Scientist: The target is an ankyrin repeat domain-containing protein from Gammaproteobacteria.
Target sequence: MTRPKEHGIGRFSALKTSIALGDLDSVVRLLGSEPLLDLEKSYLLDLAKLNNNAEIIKVLEALPVKKNETHK
Starting nanobody, numbered straight along the chain: QVQLQESGGGLVQAGGSLRLSCTTSGLTSNILTLSWFRQAPGEEREFVGAIWWSAGSTDYADSVKGRFTISRDNAKNTFYLQMNSLKTEDTAVYYCAALVYYRGGGSYVRDYWGQGTQVTVSS
Every gain, loss or tie we discuss here, like every structure, is a computed estimate and not a measurement. The first step makes two edits to the binder: Leu32→Ser in CDR1 and Ser107→Asp in CDR3. Good idea or bad idea for predicted binding?

Colleague: Bad idea; predicted binding drops, and the starting design stays the parent. In the parent, the binder's Leu32 rests against the target's Val28, and its Ser107 hydrogen-bonds to the target's Asp25. The variant gives no interface model reliable enough to read. A likely reason is charge: Asp107 would bring a second negative group towards Asp25. Ser32 also gives up a greasy side chain, and the two effects can't be separated here.

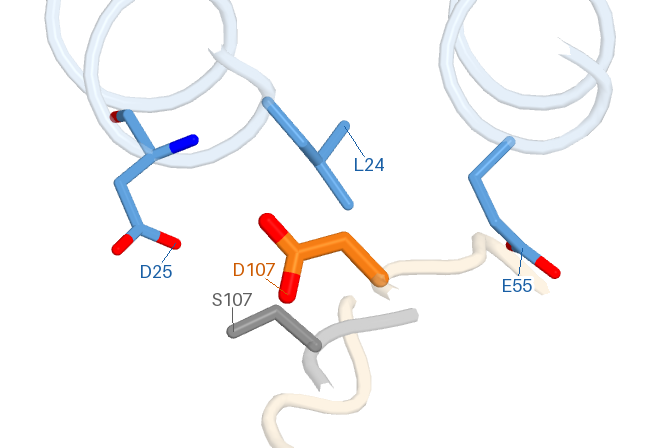
Close-up of Ser107→Asp, with the variant laid onto the earlier design's pose: old side chain gray, new one orange, and the target's Leu24, Asp25 and Glu55 in blue. In every panel, a dashed line is a polar contact in that particular model; the text follows the consensus of the predictions, so the two can differ.

Scientist: Next, Val109→His, also in CDR3. Would that variant be predicted to bind better or worse than the parent?

Colleague: Worse than the parent, by the predictions, so the edit is dropped. Val109 does two jobs: its backbone hydrogen-bonds to the target's Glu55, and its side chain sits against the target's Val59. With His109 the modelled interface is too uncertain to say what replaces them. Histidine is larger and more polar than valine, so it probably suits the spot beside Val59 less well.

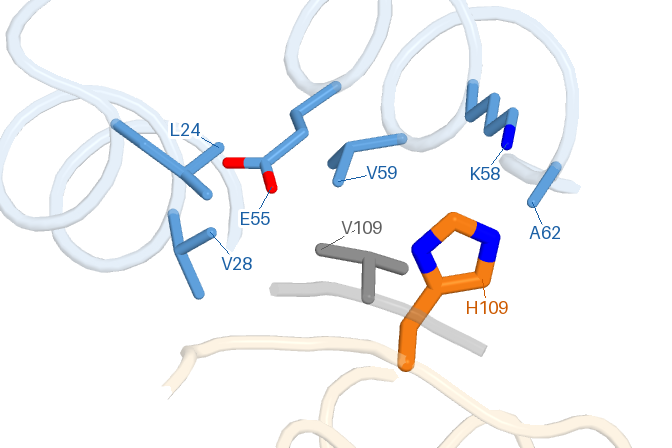
Close-up of Val109→His, with the target's Leu24, Val28, Glu55, Lys58, Val59 and Ala62.

Scientist: Back to position 107, with Ser107→Gln alone. Does it show enhanced predicted affinity over the parent?

Colleague: No, it's comparable, and the parent stays as it was. The serine's hydrogen bond to the target's Asp25 disappears, and Gln107 only grazes Leu24, Asp25 and Glu55. Elsewhere, the binder's Lys65 ends up near the target's Lys66, two positive charges close together. Since the prediction hardly moves, the serine's hydrogen bond may be worth little here.

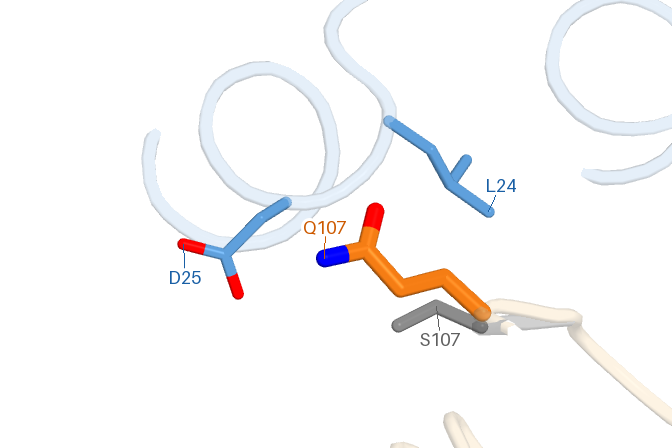
Close-up of Ser107→Gln, with the target's Leu24 and Asp25.

Scientist: Now CDR2. Ala50 sits against the target's Pro64, and the edit is Ala50→Asn. Is that bad news for predicted binding?

Colleague: No, good news: predicted binding rises, and this variant becomes the parent. Asn50 keeps the contact with Pro64, and its side chain adds a hydrogen bond to the backbone of the target's Ala62. That added polar contact is the likeliest reason for the gain. There are other changes too: the binder's Asp111 now forms a salt bridge with the target's Lys58, while Leu32 lets go of Val28 and the binder's Lys65 comes near the target's Lys67.

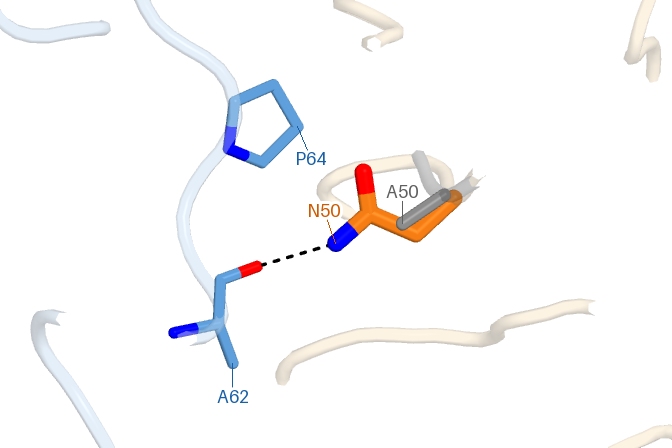
Close-up of Ala50→Asn, with the old binder laid onto the new pose and the target's Ala62 and Pro64.

Scientist: On that new parent, Ser107→Gly. True or false: it would cost the binder some of its predicted binding to the target?

Colleague: False; it's predicted to gain, and Gly107 is carried forward. The serine's hydrogen bond to the target's Asp25 is replaced by one from the glycine's own backbone, and Gly104 adds another backbone hydrogen bond to the same residue. Having no side chain, glycine may let the loop's backbone come in closer. The gain comes despite Leu99 losing Val59 and Val109 losing its packing on Glu55. Lys65 also moves away from the target's Lys67, which removes a likely repulsion.

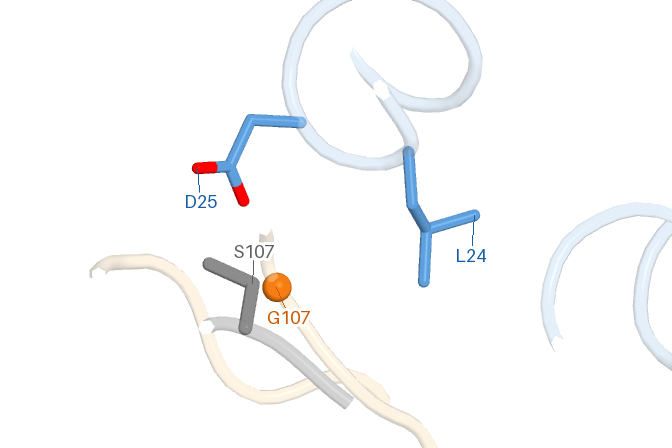
Close-up of Ser107→Gly, with the target's Leu24 and Asp25.

Scientist: Asp59, at the far end of CDR2, packs on the target's Pro64 and forms a salt bridge with its Lys67. The edit is Asp59→Leu. Good idea or bad?

Colleague: Bad idea; predicted affinity falls, and Asp59 stays. Leu59 still packs on Pro64 but can't pair with a lysine, and Asn50 loses its own contact with Pro64. The lost charge pairing is the likely cost, given how many lysines the target carries at this end.

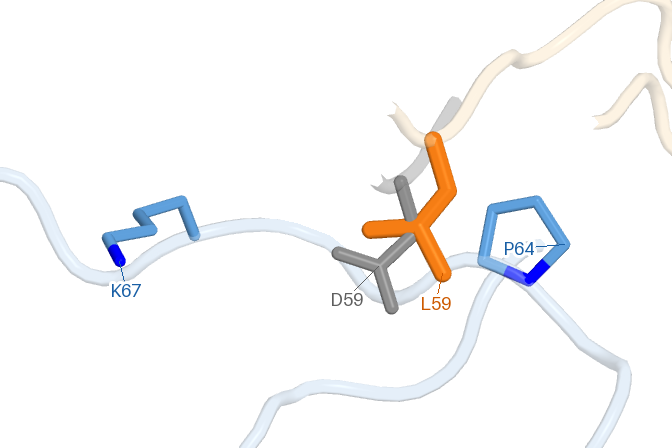
Close-up of Asp59→Leu, with the target's Pro64 and Lys67.

Scientist: Next is Ser54→Pro, in the middle of CDR2. Predicted better or worse than the parent?

Colleague: Worse, so the parent holds. Residue 54 itself changes little: serine and proline both make only slight contact with the target's Gly32 and Ser33. The difference shows in the neighbours. Trp52 loses Glu34 and Pro35, and Asn50 loses Pro64, while Leu32 regains Val28 and Trp52 picks up a hydrogen bond to the backbone of Gly32. Proline is rigid, so it may be disturbing the loop around it, and the losses seem to outweigh the gains.

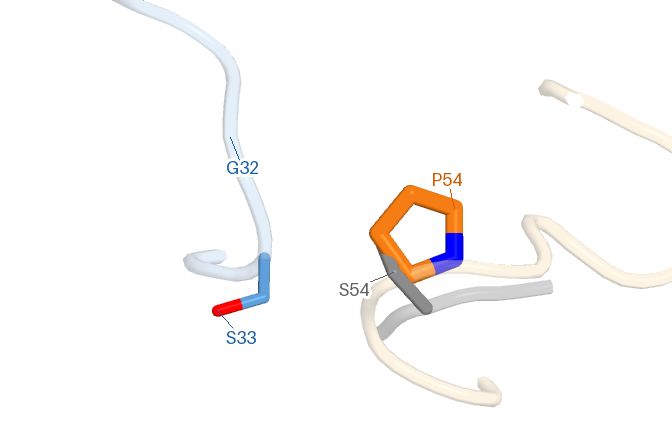
Close-up of Ser54→Pro, with the target's Gly32 and Ser33.

Scientist: This step pairs Ser54→His with Gly105→Arg in CDR3. Does the pair enhance predicted affinity over the parent?

Colleague: No, it's diminished, and neither edit is kept. His54 finds no lasting contact with the target, where Ser54 at least grazed Gly32 and Ser33. Arg105 might be expected to attract the target's Asp25, but it only brushes past it, just as Gly105 did, and no salt bridge is modelled. The contacts explain little beyond that, and they can't say which edit hurts.

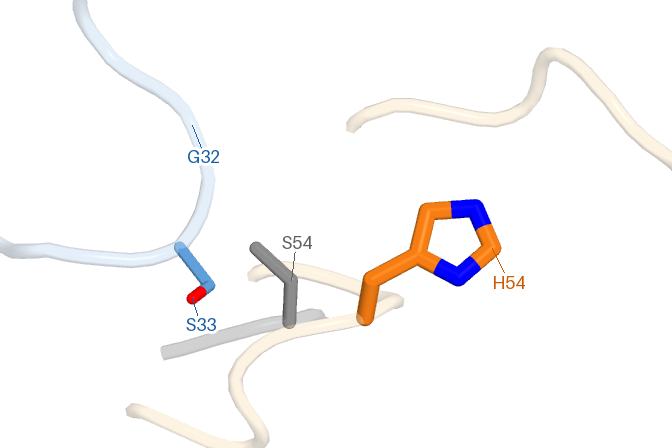
Close-up of Ser54→His, with the target's Gly32 and Ser33.

Scientist: In the current parent, Leu32 in CDR1 lies against the target's Val59. The edit is Leu32→Tyr. Is it bad news?

Colleague: Yes, and seriously so: predicted binding falls a long way, and Leu32 stays. Yet Tyr32 touches more of the target than leucine did, reaching Val28, Val59 and Leu63. The losses are elsewhere, where Trp52 comes off Leu31 and Tyr101 stops packing on Asp25. One possible reason is tyrosine's polar hydroxyl, a poor match for such a greasy patch.

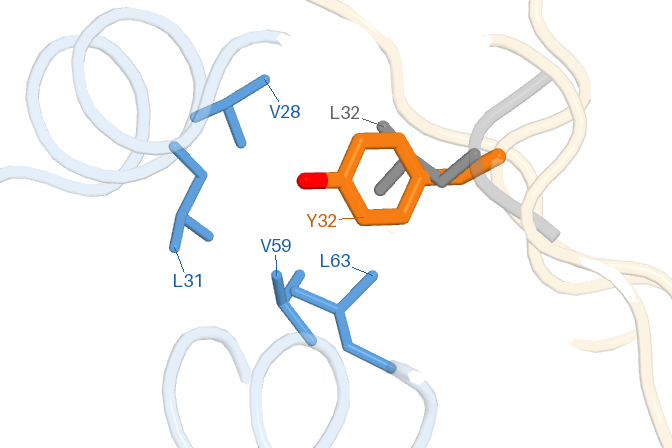
Close-up of Leu32→Tyr, with the target's Val28, Leu31, Val59 and Leu63.

Scientist: Same position, different ring: Leu32→Phe, together with Ser57→Leu in CDR2. True or false: the pair would cost some predicted binding?

Colleague: False; predicted binding improves, and both edits go into the parent. Phe32 packs on the target's Val59 and adds Leu63. Ser57 merely skimmed Pro35 and Pro64, while Leu57 packs firmly on both and on Val65. Leu99 also returns to Val59, and Val109 to Glu55. More greasy surface against a greasy patch is the natural reading, but this step can't divide the credit between the two edits.

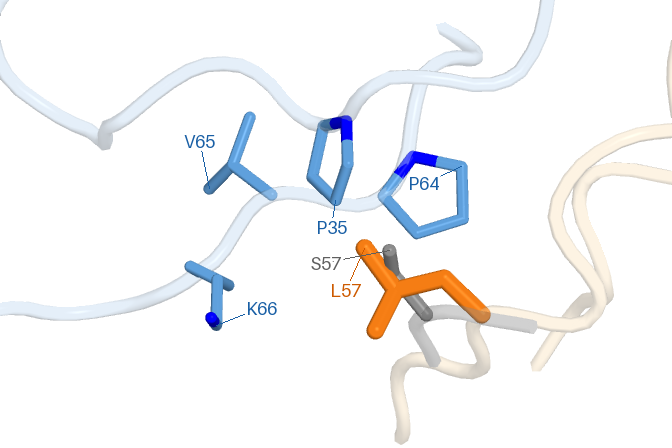
Close-up of Ser57→Leu, with the target's Pro35, Pro64, Val65 and Lys66.

Scientist: Another pair: Ala55→Leu in CDR2 and Tyr101→Lys in CDR3. Tyr101 packs on the target's Leu24, Asp25 and Val28 and hydrogen-bonds to Asp25. Good idea or bad?

Colleague: Bad idea; the predicted drop is large, and the parent is unchanged. On paper the new contacts look respectable. Lys101 still lies along Leu24, Asp25 and Val28 and forms a salt bridge with Asp25, Leu55 moves from Ser33 to Glu34 and Pro35, and Phe32 gains Val28. But Ser54 loses a hydrogen bond to the backbone of Gly32, Leu57 loses Pro35, and Gly106 loses a backbone hydrogen bond to Asp25. The new charge may not make up for tyrosine's aromatic ring, though Leu55 could be equally to blame.

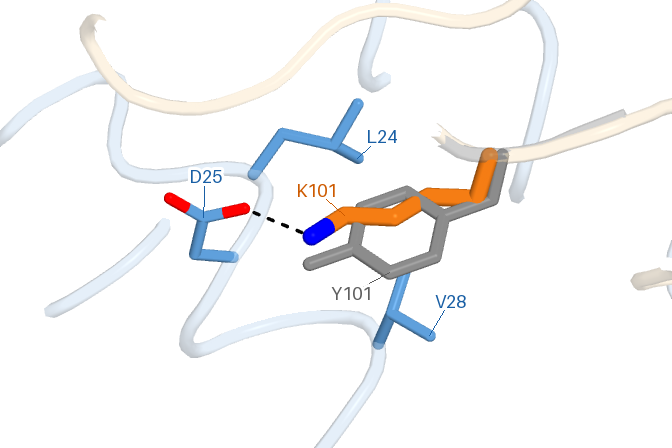
Close-up of Tyr101→Lys, with the target's Leu24, Asp25 and Val28.

Scientist: One residue along, Tyr102→Trp. Predicted better or worse than the parent?

Colleague: Worse, so Tyr102 stays. The contacts don't explain it: both side chains make only marginal contact with the target's Asp25, and nothing else at the interface is seen to change.

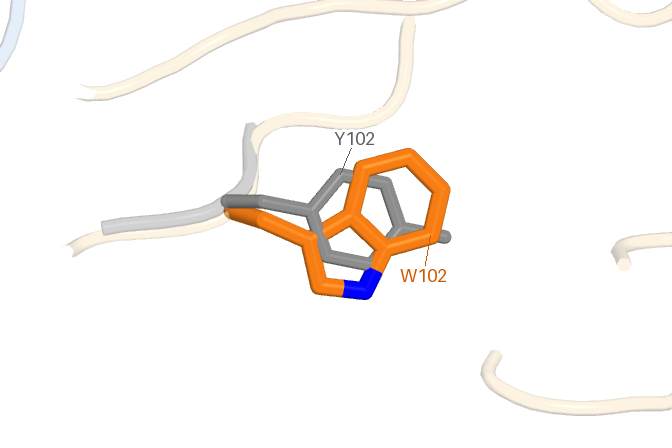
Close-up of Tyr102→Trp, where no target residue lies close enough to be drawn.

Scientist: Now Ser54→Gln with Val109→Leu. Does this variant show enhanced predicted affinity?

Colleague: No, it's strongly diminished, and the parent stands. Gln54 packs on the target's Ser33 but gives up serine's hydrogen bond to the backbone of Gly32. Leu109 keeps the backbone hydrogen bond to Glu55 and touches more than valine did, adding Leu24 and Val59 to Glu55 and Lys58. Meanwhile the rest of CDR3 loosens: Leu99 loses Val59, Gly104 loses its hydrogen bond to Asp25, and Gly106 loses its backbone-to-backbone bond with Leu24. Leucine's extra bulk may push the loop out of place, but with two edits that remains a guess.

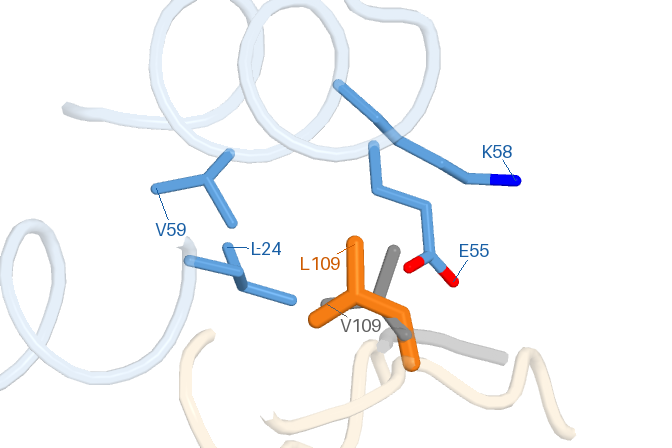
Close-up of Val109→Leu, with the target's Leu24, Glu55, Lys58 and Val59.

Scientist: Gly106 bonds backbone to backbone with the target's Leu24 and Asp25, and makes a further backbone hydrogen bond to Asp25. The edit is Gly106→Ala. Is that bad news?

Colleague: Yes, predicted binding suffers, and the glycine stays. Ala106 keeps the backbone-to-backbone bonds but loses the further one to Asp25, and neighbouring Gly107 loses its bond to Asp25 as well. Even a single methyl group may be too much where the loop runs this close to the target.

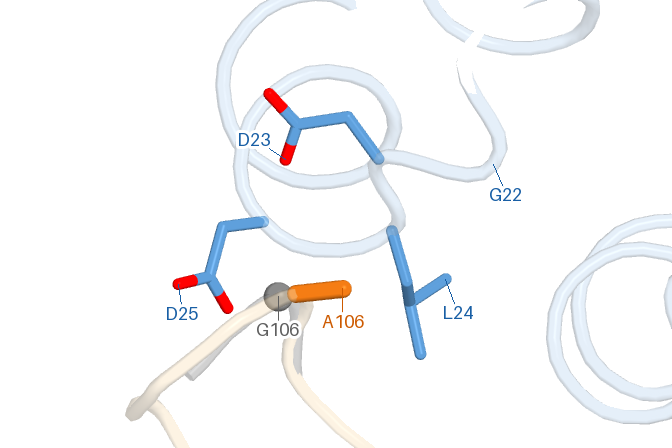
Close-up of Gly106→Ala, with the target's Gly22, Asp23, Leu24 and Asp25.

Scientist: At the start of CDR3, Leu99 packs on the target's Lys58 and Val59. True or false: Leu99→Tyr would cost some predicted binding?

Colleague: True, and the predicted loss is large, so Leu99 stays. Tyr99 holds on to Lys58 but trades Val59 for Ala62, and Val109 loses its packing on Glu55. Tyrosine is bigger and more polar than leucine, which probably makes it a poor fit here.

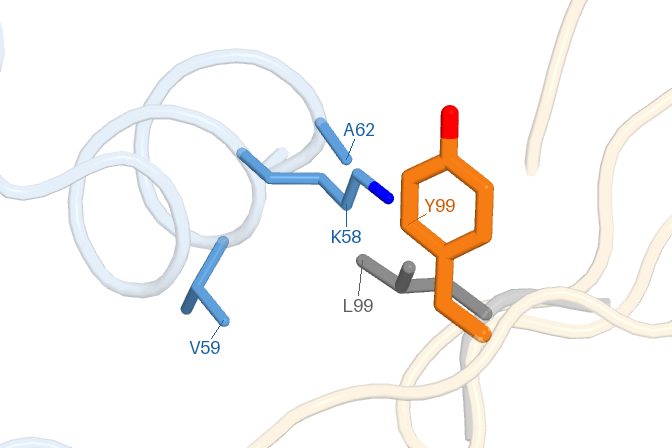
Close-up of Leu99→Tyr, with the target's Lys58, Val59 and Ala62.

Scientist: Both glycines together now: Gly106→Pro and Gly107→Thr. Good idea or bad?

Colleague: Bad idea; predicted binding falls steeply, and both glycines stay. Pro106 has no stable contact with the target, so all of Gly106's backbone bonds are gone. Thr107 packs on Leu24 and Asp25 but lacks the backbone hydrogen bond Gly107 made. Gly104 loses its bond to Asp25, and Tyr101 its packing there. A new salt bridge from the binder's Arg103 to Asp25 doesn't rescue the prediction. Both replacements are bulkier and stiffer than glycine, which is the likely trouble, though their shares are unknown.

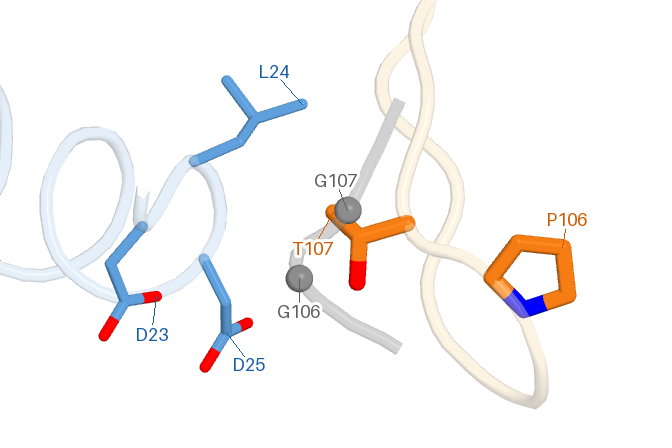
Close-up of Gly107→Thr and Gly106→Pro, with the target's Asp23, Leu24 and Asp25.

Scientist: Asp59→Glu keeps the negative charge, and it comes with Leu99→Phe. Predicted better or worse than the parent?

Colleague: Much worse, so the parent is kept. It had Asp59 on the target's Pro64 and Leu99 on Lys58 and Val59, but the variant's interface can't be modelled with any confidence. Both new side chains are larger, so crowding is a fair guess. Nothing here shows which edit matters more.

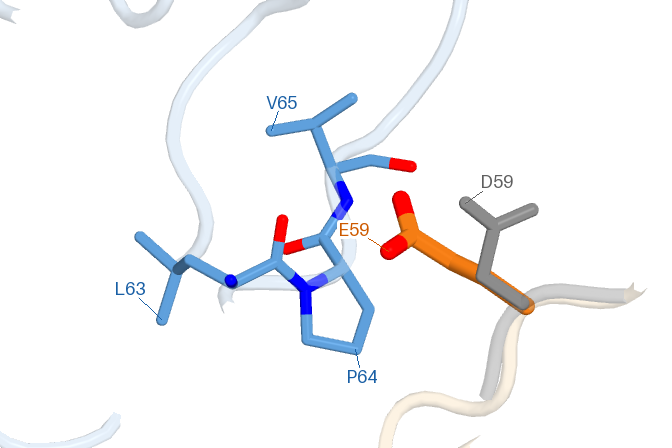
Close-up of Asp59→Glu, with the variant laid onto the earlier design's pose and the target's Leu63, Pro64 and Val65.

Scientist: Phe32→Leu puts the original CDR1 residue back while leaving Leu57 in place. Does it enhance predicted affinity?

Colleague: No, it's diminished, so Phe32 stays. Leu32 packs on the target's Val28 and Val59 but loses Leu63. Trp52 also comes off Ser33 and Val109 off Glu55, while Ser54 gains Ser33. Phenylalanine's larger greasy surface probably covers this patch better. Because only residue 32 changes, this supports giving Phe32 a share of the credit for the earlier paired gain. Leu57's share is still untested.

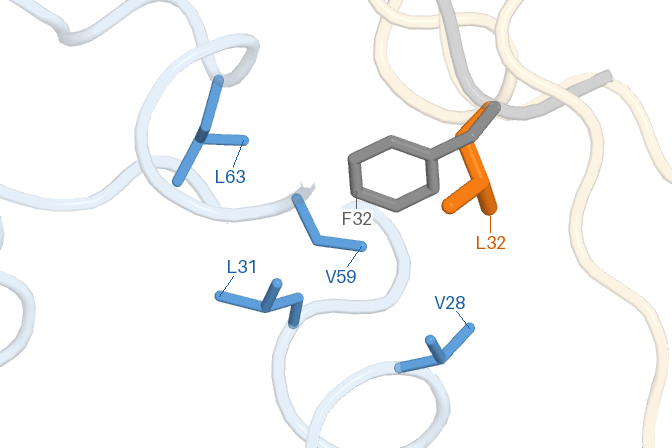
Close-up of Phe32→Leu, with the target's Val28, Leu31, Val59 and Leu63.

Scientist: So which design comes out best?

Colleague: The parent from that step, which carries Phe32, Asn50, Leu57 and Gly107. It's predicted to bind far better than the starting design, though its modelled interface earns only moderate confidence.
Best design: QVQLQESGGGLVQAGGSLRLSCTTSGLTSNIFTLSWFRQAPGEEREFVGNIWWSAGLTDYADSVKGRFTISRDNAKNTFYLQMNSLKTEDTAVYYCAALVYYRGGGGYVRDYWGQGTQVTVSS

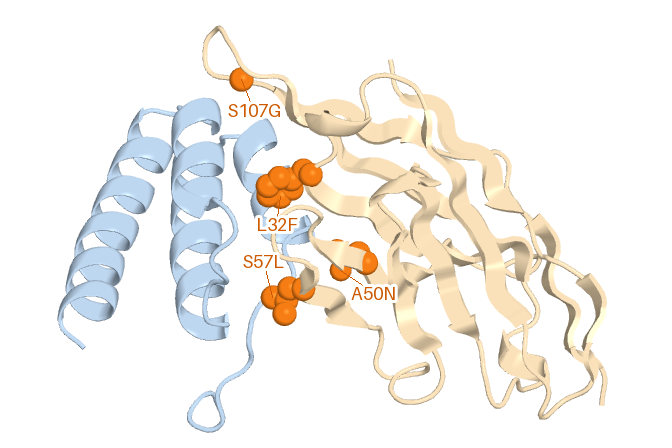
The whole final complex, with the target pale blue, the binder pale orange, and the side chains that differ from the start shown as orange spheres.

Scientist: What does this target want from a binder, then?

Colleague: The predictions favor a greasy centre, a few well-placed polar contacts and a slim CDR3 loop. At 32, facing the target's Val59 and Leu63, they favor phenylalanine over leucine, and tyrosine does badly. Leu99 should stay, since tyrosine costs a lot and phenylalanine fails in a pair. Leu57 looks useful against Pro35, Pro64 and Val65, but it was only tried alongside Phe32.

Scientist: And the polar positions?

Colleague: Asn50 is favored for its reach to the backbone of Ala62. Asp59 beats leucine on a surface rich in lysine, and glutamate there is only known from a failed pair. Ser54 is best left alone: proline alone lowers the prediction, as do the pairs containing histidine or glutamine.

Scientist: Which leaves CDR3.

Colleague: Keep glycine at 106 and 107, where the backbone itself bonds to Leu24 and Asp25. Alanine at 106 already costs something, and the bulkier pair costs far more. Keep Val109, because histidine lowers the prediction and leucine does no better in its pair. Tyr101 is a sound choice beside Asp25, though lysine was never tried there alone. Tyr102 should stay too, for reasons the contacts don't reveal. Above all, avoid judging an edit by how much it touches: several losing variants gained contacts at the edited residue while their neighbours lost theirs.